Mutating a minibinder against an NAD(P)-binding domain-containing protein from Mycosphaerellales

Target sequence: MSTSPKTIAFFGATGDCAGHCLAYTLQAGYTCIALARTPSKLTQAMKAKGVPASTLDSNLTVIQGDAKDPVAVKKTLTAPSGGMVSHIVSGVGSNPKLQWSILYPVTLHDPTICQDVGSTILTAAAALARETSTPPEQRPYFLNMSTTGIPAKGCPRDVPLLFHALYVYGLHVPHVDKKVLQEALAAHMQLPEKERGLRGFTNVKASLLMDGEGKGLEAVREGPEEKPAVGYTIQRKDVGKWMFERGLQEEMKGEYLNKSVTITY

Starting binder: NREAFMELALRVLREYGFTEEEVEAASAMFEYLIAAADSDDDDDDDDDDDDDENEEMLDIAMIRMALILLTAKLNQ

A model of the two together, with the target as the first chain:
């Protein structure tokens, strides 16, 4: 009855934040299940991040499908043992595009991708928990990749003041989608226990993402929404590393259960 | 051209007293706008259906972004 090895489900791992997290998780020896529309693109991305082919073969299962397809999502949430995965990492998002607007020049190709995929995951997790009679403490913990710039009501600004107007100008549409997902996760944890698919969640709110080799976790500041870490940028590799070490390995020592954490340099 | 515009914009920001950290963040936002201009929903055949409309939208968005930042700095 010892603790079994963890199985981690990944959504949006072709993106570099969740992709770096997946690469770290695989190389640490964890069993991972990732949903991808094009499995070969995902495995090539993992090789480019330095994951050996033997590690991919032994530790990674790729479910081919769309993250809005409930059948594919349910397969992704099912551990090899037939029970539920222990954690969910979601880095789902949509590519930006321009639109004619004085106030909001940036939109997304799929403006509701986060909320639609989030709804599919939550519905599938709840159904799977009932079908497998998974005890509440064995249901997955959801790590949601989110963003600064959408503070909860009553919480202070979590972006630098100088850039506040710019966040409204350039990021309004993407922020609306992520906010709806965050509200759905909170609402899910208010359901009766029998109706839940999760044991908890955390929204990981990263500042402006940049590429790079990482500055190391000692450069990453973190804070709760009530006293956020305010900064300008963070590199995608360090977001992935933070989500692996602080998120998956430590579960933030319980500090952010059903809450959000801001991370930045 | 895009590169020349960005280099000029970042230099102007520095002349108006933006710190290197602020300039780095501004460049990340310029790059996000550029990615939005180059993005295409059809990921199979990316191609030359770029149009002058996207370039015009990008130029306008980048100029307005620079103006928003300068206005915010001057009002501090």
């Amino acid at each position: 009855m010892s603790t079994s090895p963890k199985t981690i489900a990944f959504f949006g791992a072709t993106g570099d934040c969740a992709g770096h997290c997946l690469a770290y998780t695989l190389q640490a020896g964890y069993t991972c299940i990732a949903l991808a529309r094009t499995p070969s693109k995902l495995t090539q991305a993992m090789k480019a991040k330095g994951v050996p082919a033997s590690t991919l073969d032994s530790n990674l299962t790729v479910i081919q499908g769309d993250a809005k397809d409930p059948v594919a999502v349910k397969k992704t949430l099912t551990a090899p043992s037939g029970g539920m995965v222990s954690h969910i990492v979601s880095g789902v998002g949509s590519n930006p595009k321009l639109q004619w607007s004085i106030l909001y020049p940036v939109t997304l190709h799929d403006p509701t991708i986060c909320q639609d995929v989030g709804s599919t995951i939550l519905t599938a997790a709840a159904a799977l928990a009932r079908e497998t009679s998974t005890p509440p403490e064995q249901r997955p913990y959801f790590l949601n990749m989110s963003t600064t710039g959408i503070p909860a009501k009553g919480c202070p600004r979590d972006v630098p003041l100088l850039f506040h107007a710019l966040y409204v100008y350039g990021l309004h549409v993407p922020h609306v989608d992520k906010k709806v997902l965050q509200e759905a996760l909170a609402a899910h944890m208010q359901l009766p226990e029998k109706e839940r698919g999760l044991r908890g969640f955390t929204n990981v709110k990263a500042s402006l993402l940049m590429d790079g080799e990482g500055k190391g976790l000692e450069a990453v500041r973190e804070g709760p929404e009530e006293k956020p870490a305010v900064g300008y940028t963070i590199q995608r590799k360090d977001v992935g590393k933070w989500m692996f070490e602080r998120g998956l390995q430590e579960e933030m020592k319980g500090e952010y259960l059903n809450k959000s954490v801001t991370i930045t340099y | 051209n895009r590169e020349a515009f960005m280099e000029l914009a970042l230099r102007v920001l520095r002349e108006y007293g933006f710190t290197e950290e602020e300039v780095e963040a501004a460049s990340a936002m310029f790059e996000y706008l550029i990615a939005a201009a180059d993005s295409d929903d059809d990921d199979d055949d990316d191609d030359d259906d770029d149009d002058d409309e996207n370039e015009e939208m990008l130029d306008i968005a980048m100029i307005r972004m620079a103006l928003i930042l300068l206005t915010a700095k001057l009002n501090q």

All structures here were computed rather than measured, and every verdict on binding came from a prediction of the interface.

The first design, p.Tyr16Arg + p.Leu33Val, came out ahead of the starting binder in the prediction. Position 16 made no lasting target contact with either side chain. In the binder's second helix, Leu33 had grazed the target's Leu98 and Val106, whereas the shorter valine settled against Val106. The binder's Met29, Met65 and Ala72 also gained contacts, suggesting a closer fit overall. This design became the parent, the best so far and the basis for further mutations.

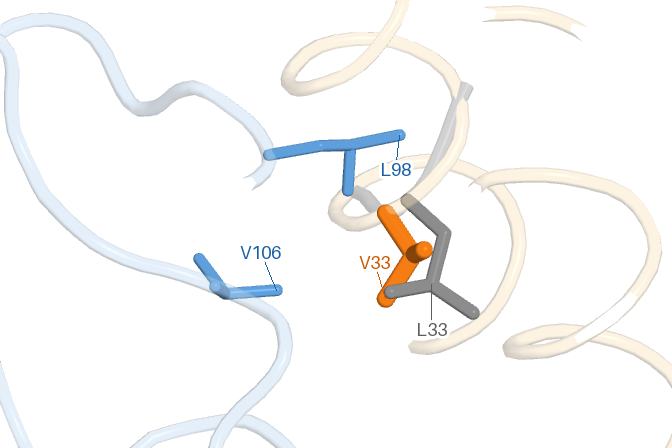
The p.Leu33Val mutation beside target Leu98 and Val106, with the old side chain gray, the new one orange and target residues blue. Here and below, any dashes link polar atoms that lie close in one sampled model; only those that persist from model to model count as bonds in the text.

With p.Ala28Ile + p.Leu69Phe, the design underperformed badly in silico. Ala28 had rested against the target's Leu208 and Met210, and Leu69, in the third helix, against Phe163 and Leu166. The variant could not be placed reliably on the target. Both mutations added bulk, so crowding was a plausible cause.

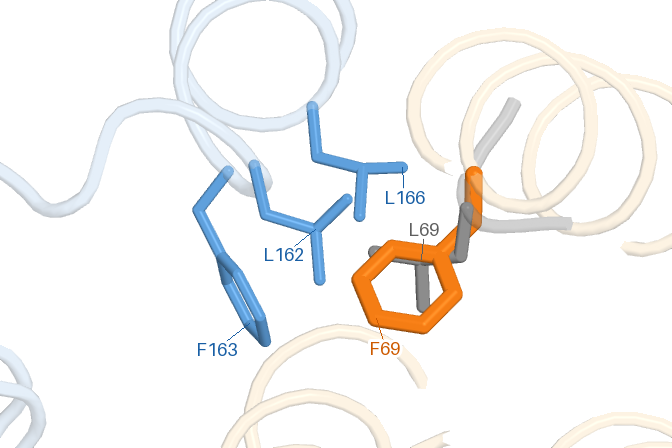
The p.Leu69Phe mutation with target Leu162, Phe163 and Leu166.

The p.Glu56Tyr + p.Arg64Ile design was expected to be a much weaker binder. In the parent's third helix, Glu56 had touched the target's Trp100, and Arg64 had reached Ile102 and Tyr169. No trustworthy arrangement of the complex emerged, so the responsible mutation could not be identified.

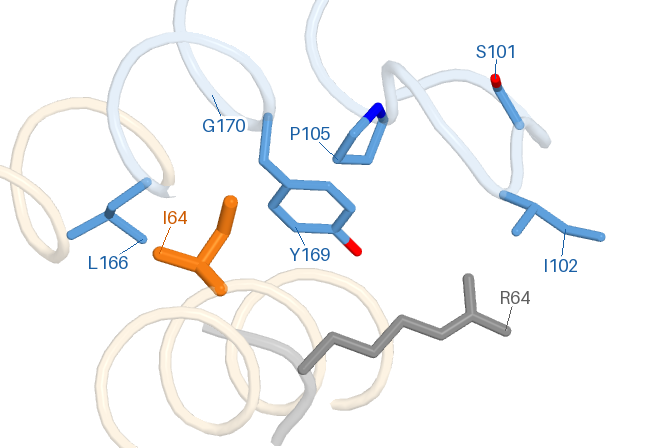
The p.Arg64Ile variant laid onto the parent's pose, near target Ile102, Pro105 and Tyr169.

Next came p.Met29Phe + p.Asp40Asn + p.Ala61Val, which outperformed the parent in silico. Phe29, in the second helix, kept methionine's contacts with the target's Leu166, Tyr167, Leu171 and Leu208 and added Phe163, so its ring probably filled this hydrophobic patch better. Val61 met target Pro105 as alanine had, and Asn40 brushed His109. The binder's Glu24 gained a hydrogen bond to Thr233, although Val33 lost Val106. All three mutations were carried forward.

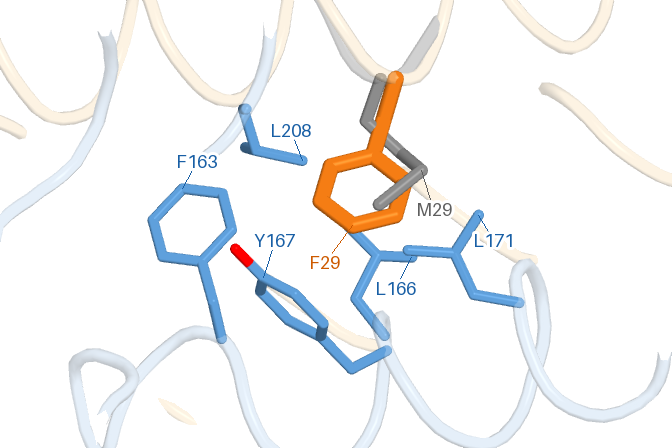
The p.Met29Phe mutation among target Phe163, Leu166, Tyr167, Leu171 and Leu208.

The combination p.Phe29Tyr + p.Leu58Asn came out far behind in the prediction. Tyr29 hydrogen-bonded to the target backbone at Leu166 and Gly170 but gave up Phe163 and Tyr167, and the binder's Glu24 lost its bond to Thr233. Asn58 lay against target Leu98, which leucine had only skimmed. Burying a hydroxyl costs it its water partners, and the new bonds may not have repaid that or the lost packing.

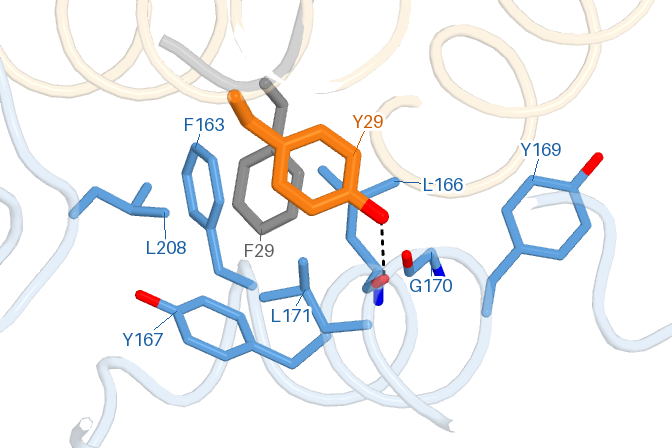
The p.Phe29Tyr mutation with target Phe163, Leu166, Tyr167 and Gly170.

A design carrying p.Ile60Met + p.Leu69Ile was expected to be a weaker binder. Met60 stayed on the target's Trp100, and Ile69 added Leu162 to its Phe163 and Leu166 contacts. The binder's Ala28 and Asn40 gained contacts too, while the Glu24 bond to target Thr233 disappeared. The contacts did not clearly explain the decline, though both replacements of Leu69 had now accompanied one.

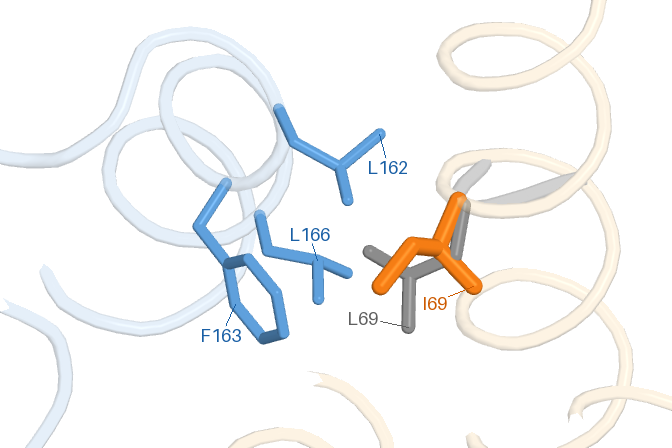
The p.Leu69Ile mutation with target Leu162, Phe163 and Leu166.

In silico, p.Phe18Leu + p.Glu22Lys + p.Ala35Val underperformed by a wide margin. The loop residue Phe18 had covered the target's Leu162, but leucine did not. Lys22 reversed a charge and lost glutamate's Phe163 contact and hydrogen bond to Tyr232. Val35 sat more firmly on target Pro96, but the binder's Lys73 left Leu162, and hydrogen bonds to Thr233 and His109 vanished. A loosened hold around Leu162 and Tyr232 probably contributed.

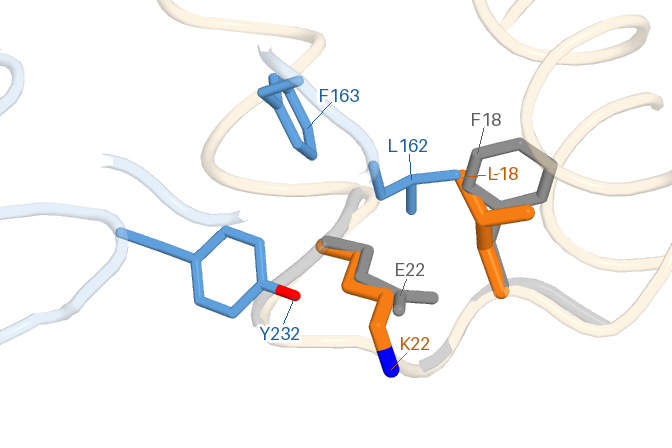
The p.Glu22Lys and p.Phe18Leu mutations with target Leu162, Phe163 and Tyr232.

The p.Ala35Tyr + p.Asp59Tyr design was expected to be a stronger binder. Ala35, in the second helix, had hardly reached the target's Pro96. Tyrosine lay against both Pro96 and Asn95 and hydrogen-bonded to the latter, a good match for a ring with a polar tip. Position 59 stayed clear of the target, while the binder's Leu58 closed on Leu98. Tyr35 was the likelier contributor, and both mutations entered the parent.

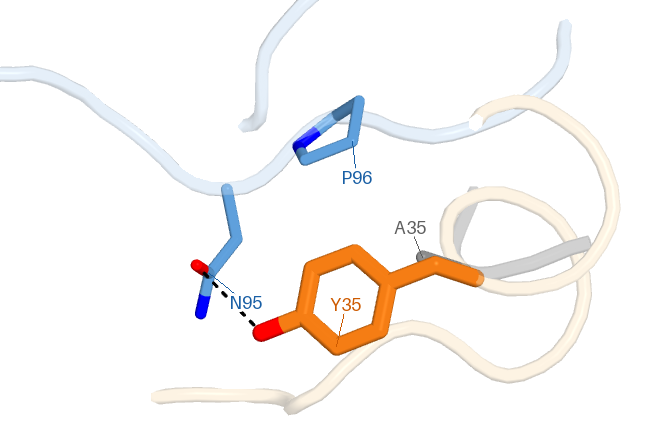
The p.Ala35Tyr mutation beside target Asn95 and Pro96.

Introducing p.Met57His + p.Met65Phe left the design far behind in the prediction. In the third helix, Met57 had spanned the target's Leu98, Gln99 and Trp100, and Met65 had touched Leu166 and Tyr169. The variant's position on the target was uncertain. Rigid rings may have fitted poorly where flexible methionines could adapt.

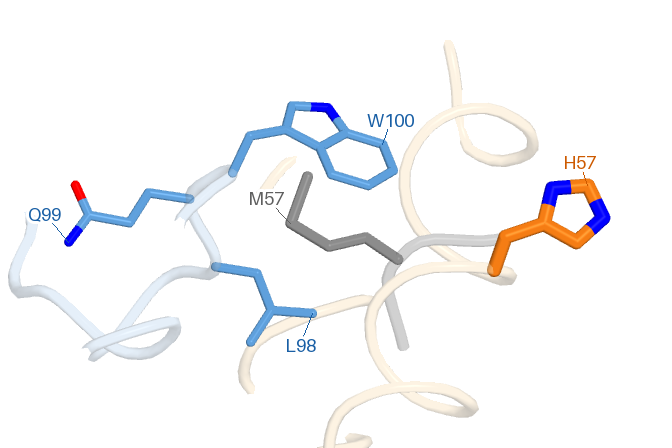
The p.Met57His variant laid onto the parent's pose, with target Leu98, Gln99 and Trp100.

The design with p.Glu22Gln + p.Ser39Tyr + p.Arg64Pro underperformed in silico. Gln22 kept glutamate's neighbors and hydrogen-bonded to the target's Tyr232. Tyr39 bonded to Asn95 and leaned on His109, and Pro64 still touched Tyr169, though the binder's Leu58 lost Leu98. These contacts explained little, but proline lacks a backbone amide hydrogen and may have disturbed the third helix.

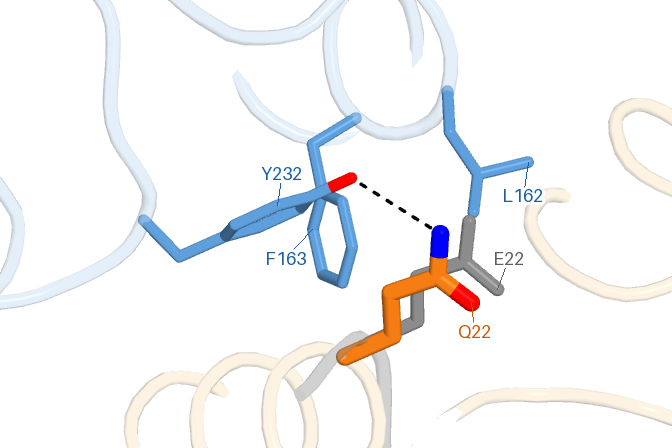
The p.Glu22Gln mutation with target Leu162, Phe163 and Tyr232.

For p.Tyr32Phe + p.Asp41Ala, the prediction was about level with the parent, which was retained. Phe32 met the target's Pro96, Val106 and Leu171 just as tyrosine had, suggesting that the hydroxyl was dispensable. Neither loop residue at position 41 held on to the target.

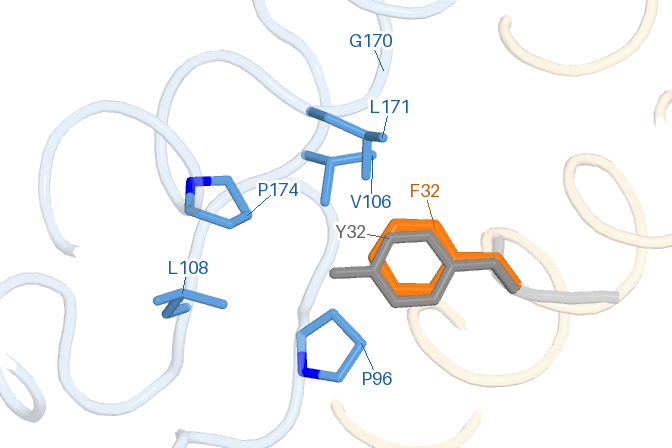
The p.Tyr32Phe mutation with target Pro96, Val106 and Leu171.

The pair p.Ala25Lys + p.Asp41Leu came out behind in the prediction. Position 41 again stayed off the target, and Lys25 kept alanine's contacts with target Phe163 and Tyr232. However, the binder's Phe18, Glu21 and Glu22 each lost a contact in that region, while residues farther along the second helix gained some. The long, charged lysine may have wedged this end of the helix away.

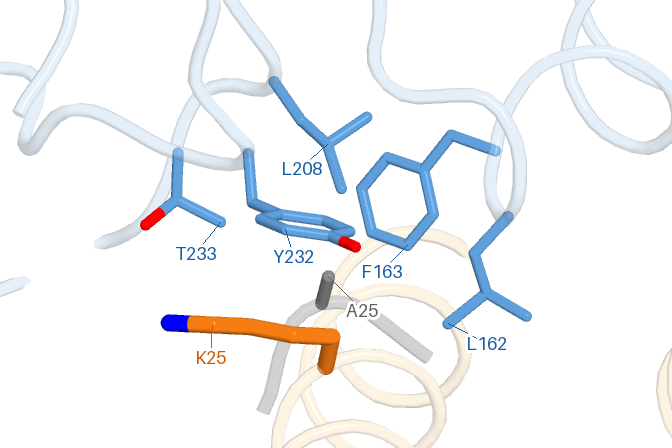
The p.Ala25Lys mutation with target Leu162, Phe163 and Tyr232.

With p.Glu21Pro + p.Glu56Leu + p.Leu58Ala, the design outperformed the parent in silico. Pro21 kept the contact with target Tyr232 and sat at the start of the second helix, where proline is usually well tolerated. Leu56 put a nonpolar side chain against Trp100, which Glu56 had no longer been holding. Ala58 only grazed Leu98, and the binder's Val33 replaced Ala37 against that residue. The credit could not be divided, and all three mutations were kept.

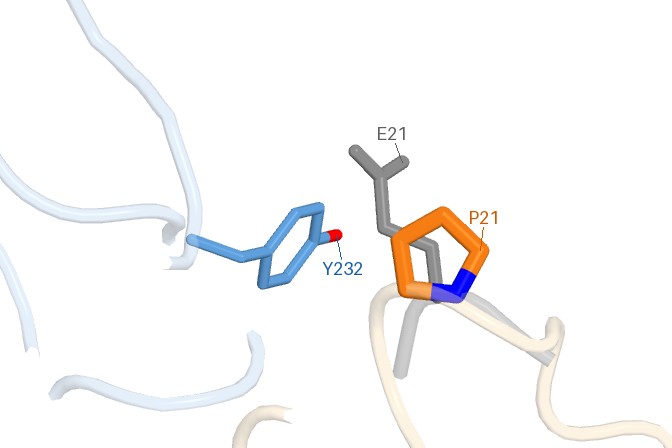
The p.Glu21Pro mutation beside target Tyr232.

The prediction for p.Asp41Ser + p.Ile63Thr was essentially unchanged, and the parent stayed. Neither binder position engaged the target before or after, consistent with the lack of effect.

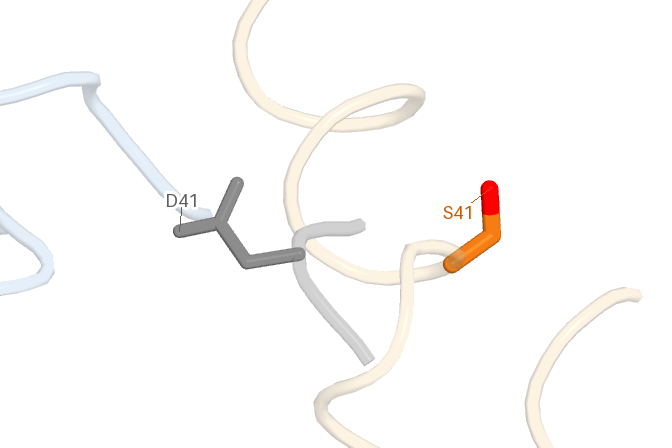
The p.Asp41Ser mutation, with the old binder laid onto the new pose and no target residue close enough to draw.

The design combining p.Tyr32Leu + p.Ser39Leu + p.Val61Met was expected to be a far weaker binder. Leu32 kept the target's Pro96 and Val106 but lost Leu171, which both aromatic rings had reached. Leu39 traded a backbone hydrogen bond with His109 for contact with Asn95, which the binder's Tyr35 no longer lay against. Met61 added target Leu98 as Val33 lost it. The missing ring was one plausible cause among several.

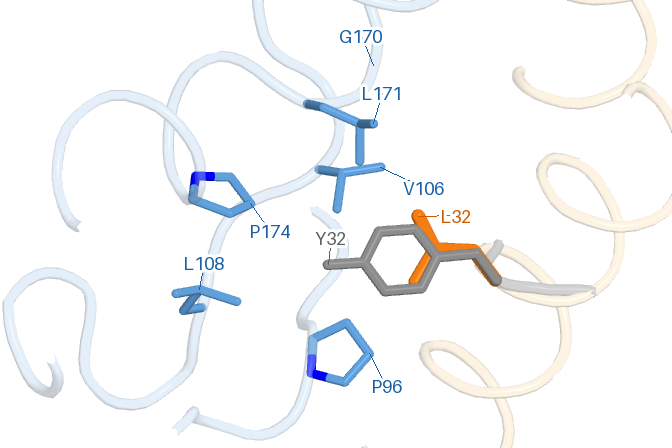
The p.Tyr32Leu mutation with target Pro96, Val106 and Leu171.

Changing the second helix by p.Glu22Leu + p.Ala26Ile put the design far behind in the prediction. Leu22 kept its neighbors but could not hydrogen-bond to the target's Tyr232, and Ile26 brought more bulk against Phe163. The binder's Phe18 and Pro21 lost their contacts, and Glu24 its bond to Thr233, suggesting that this end had shifted.

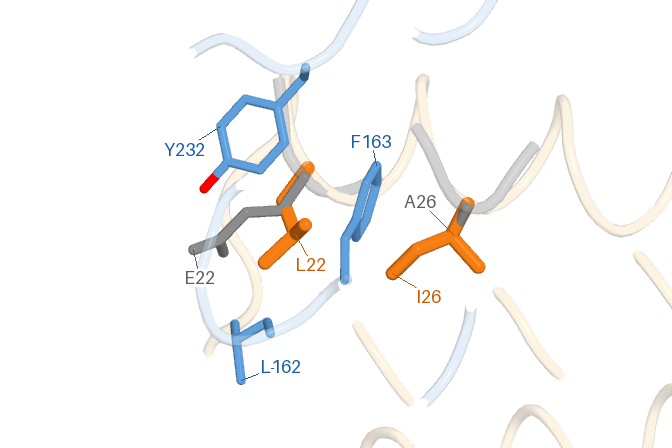
The p.Glu22Leu and p.Ala26Ile mutations with target Leu162, Phe163 and Tyr232.

The p.Phe18Tyr + p.Glu24Val + p.Arg64Tyr design underperformed severely in silico. Tyr18 still covered the target's Leu162, but Val24 lost the Thr233 hydrogen bond and scarcely reached Met210 or Thr233. Tyr64 left Tyr169 for Pro105 and a bond to the Ile102 backbone. The binder's Met65 and Ile68 also lost Tyr169, and Leu56 lost Trp100, so both contacting helices appeared to have loosened.

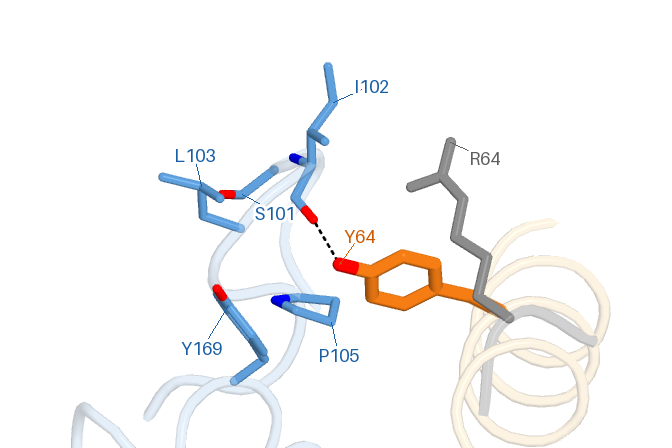
The p.Arg64Tyr mutation with target Ile102, Pro105 and Tyr169.

The best design overall was the parent established by p.Glu21Pro + p.Glu56Leu + p.Leu58Ala, which also carried p.Tyr16Arg + p.Met29Phe + p.Leu33Val + p.Ala35Tyr + p.Asp40Asn + p.Asp59Tyr + p.Ala61Val. It was expected to be a much stronger binder than the start, and its interface was modelled with confidence.

Final binder: NREAFMELALRVLRERGFTEPEVEAASAFFEYVIYAADSNDDDDDDDDDDDDENELMAYIVMIRMALILLTAKLNQ

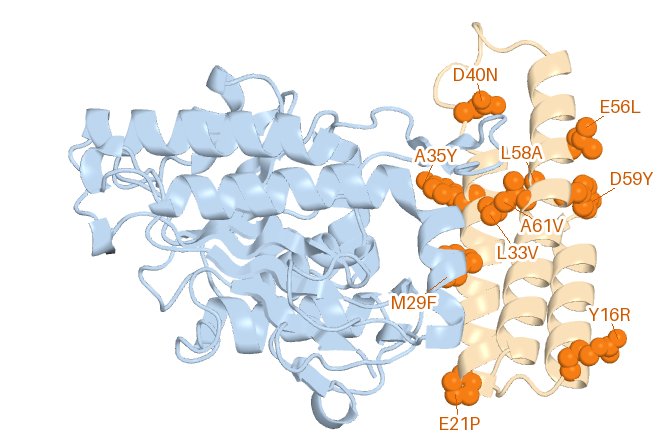
The final complex, with the target pale blue, the binder pale orange and side chains that differ from the start as orange spheres.

The predictions favored a largely hydrophobic face formed by the binder's second and third helices. They preferred phenylalanine at 29 against target Phe163, Leu166, Tyr167, Leu171 and Leu208, an aromatic ring at 32 reaching Leu171, and tyrosine at 35 beside Asn95 and Pro96. In the third helix, Leu56, Met57 and Ile60 covered target Trp100, while Arg64, Met65, Ile68 and Leu69 lined the stretch from Phe163 to Tyr169. At the edge, the favored designs kept Phe18 on target Leu162, with Glu22 and Glu24 able to hydrogen-bond to Tyr232 and Thr233.

The predictions disfavored designs with larger side chains at binder alanines 25, 26 and 28, a hydroxyl at 29, rings in place of Met57 and Met65, or replacements for Glu22, Ser39, Arg64 or Leu69. Because mutations always came in groups, each of these preferences remained an inference, and extra contacts or hydrogen bonds alone did not ensure better predicted binding.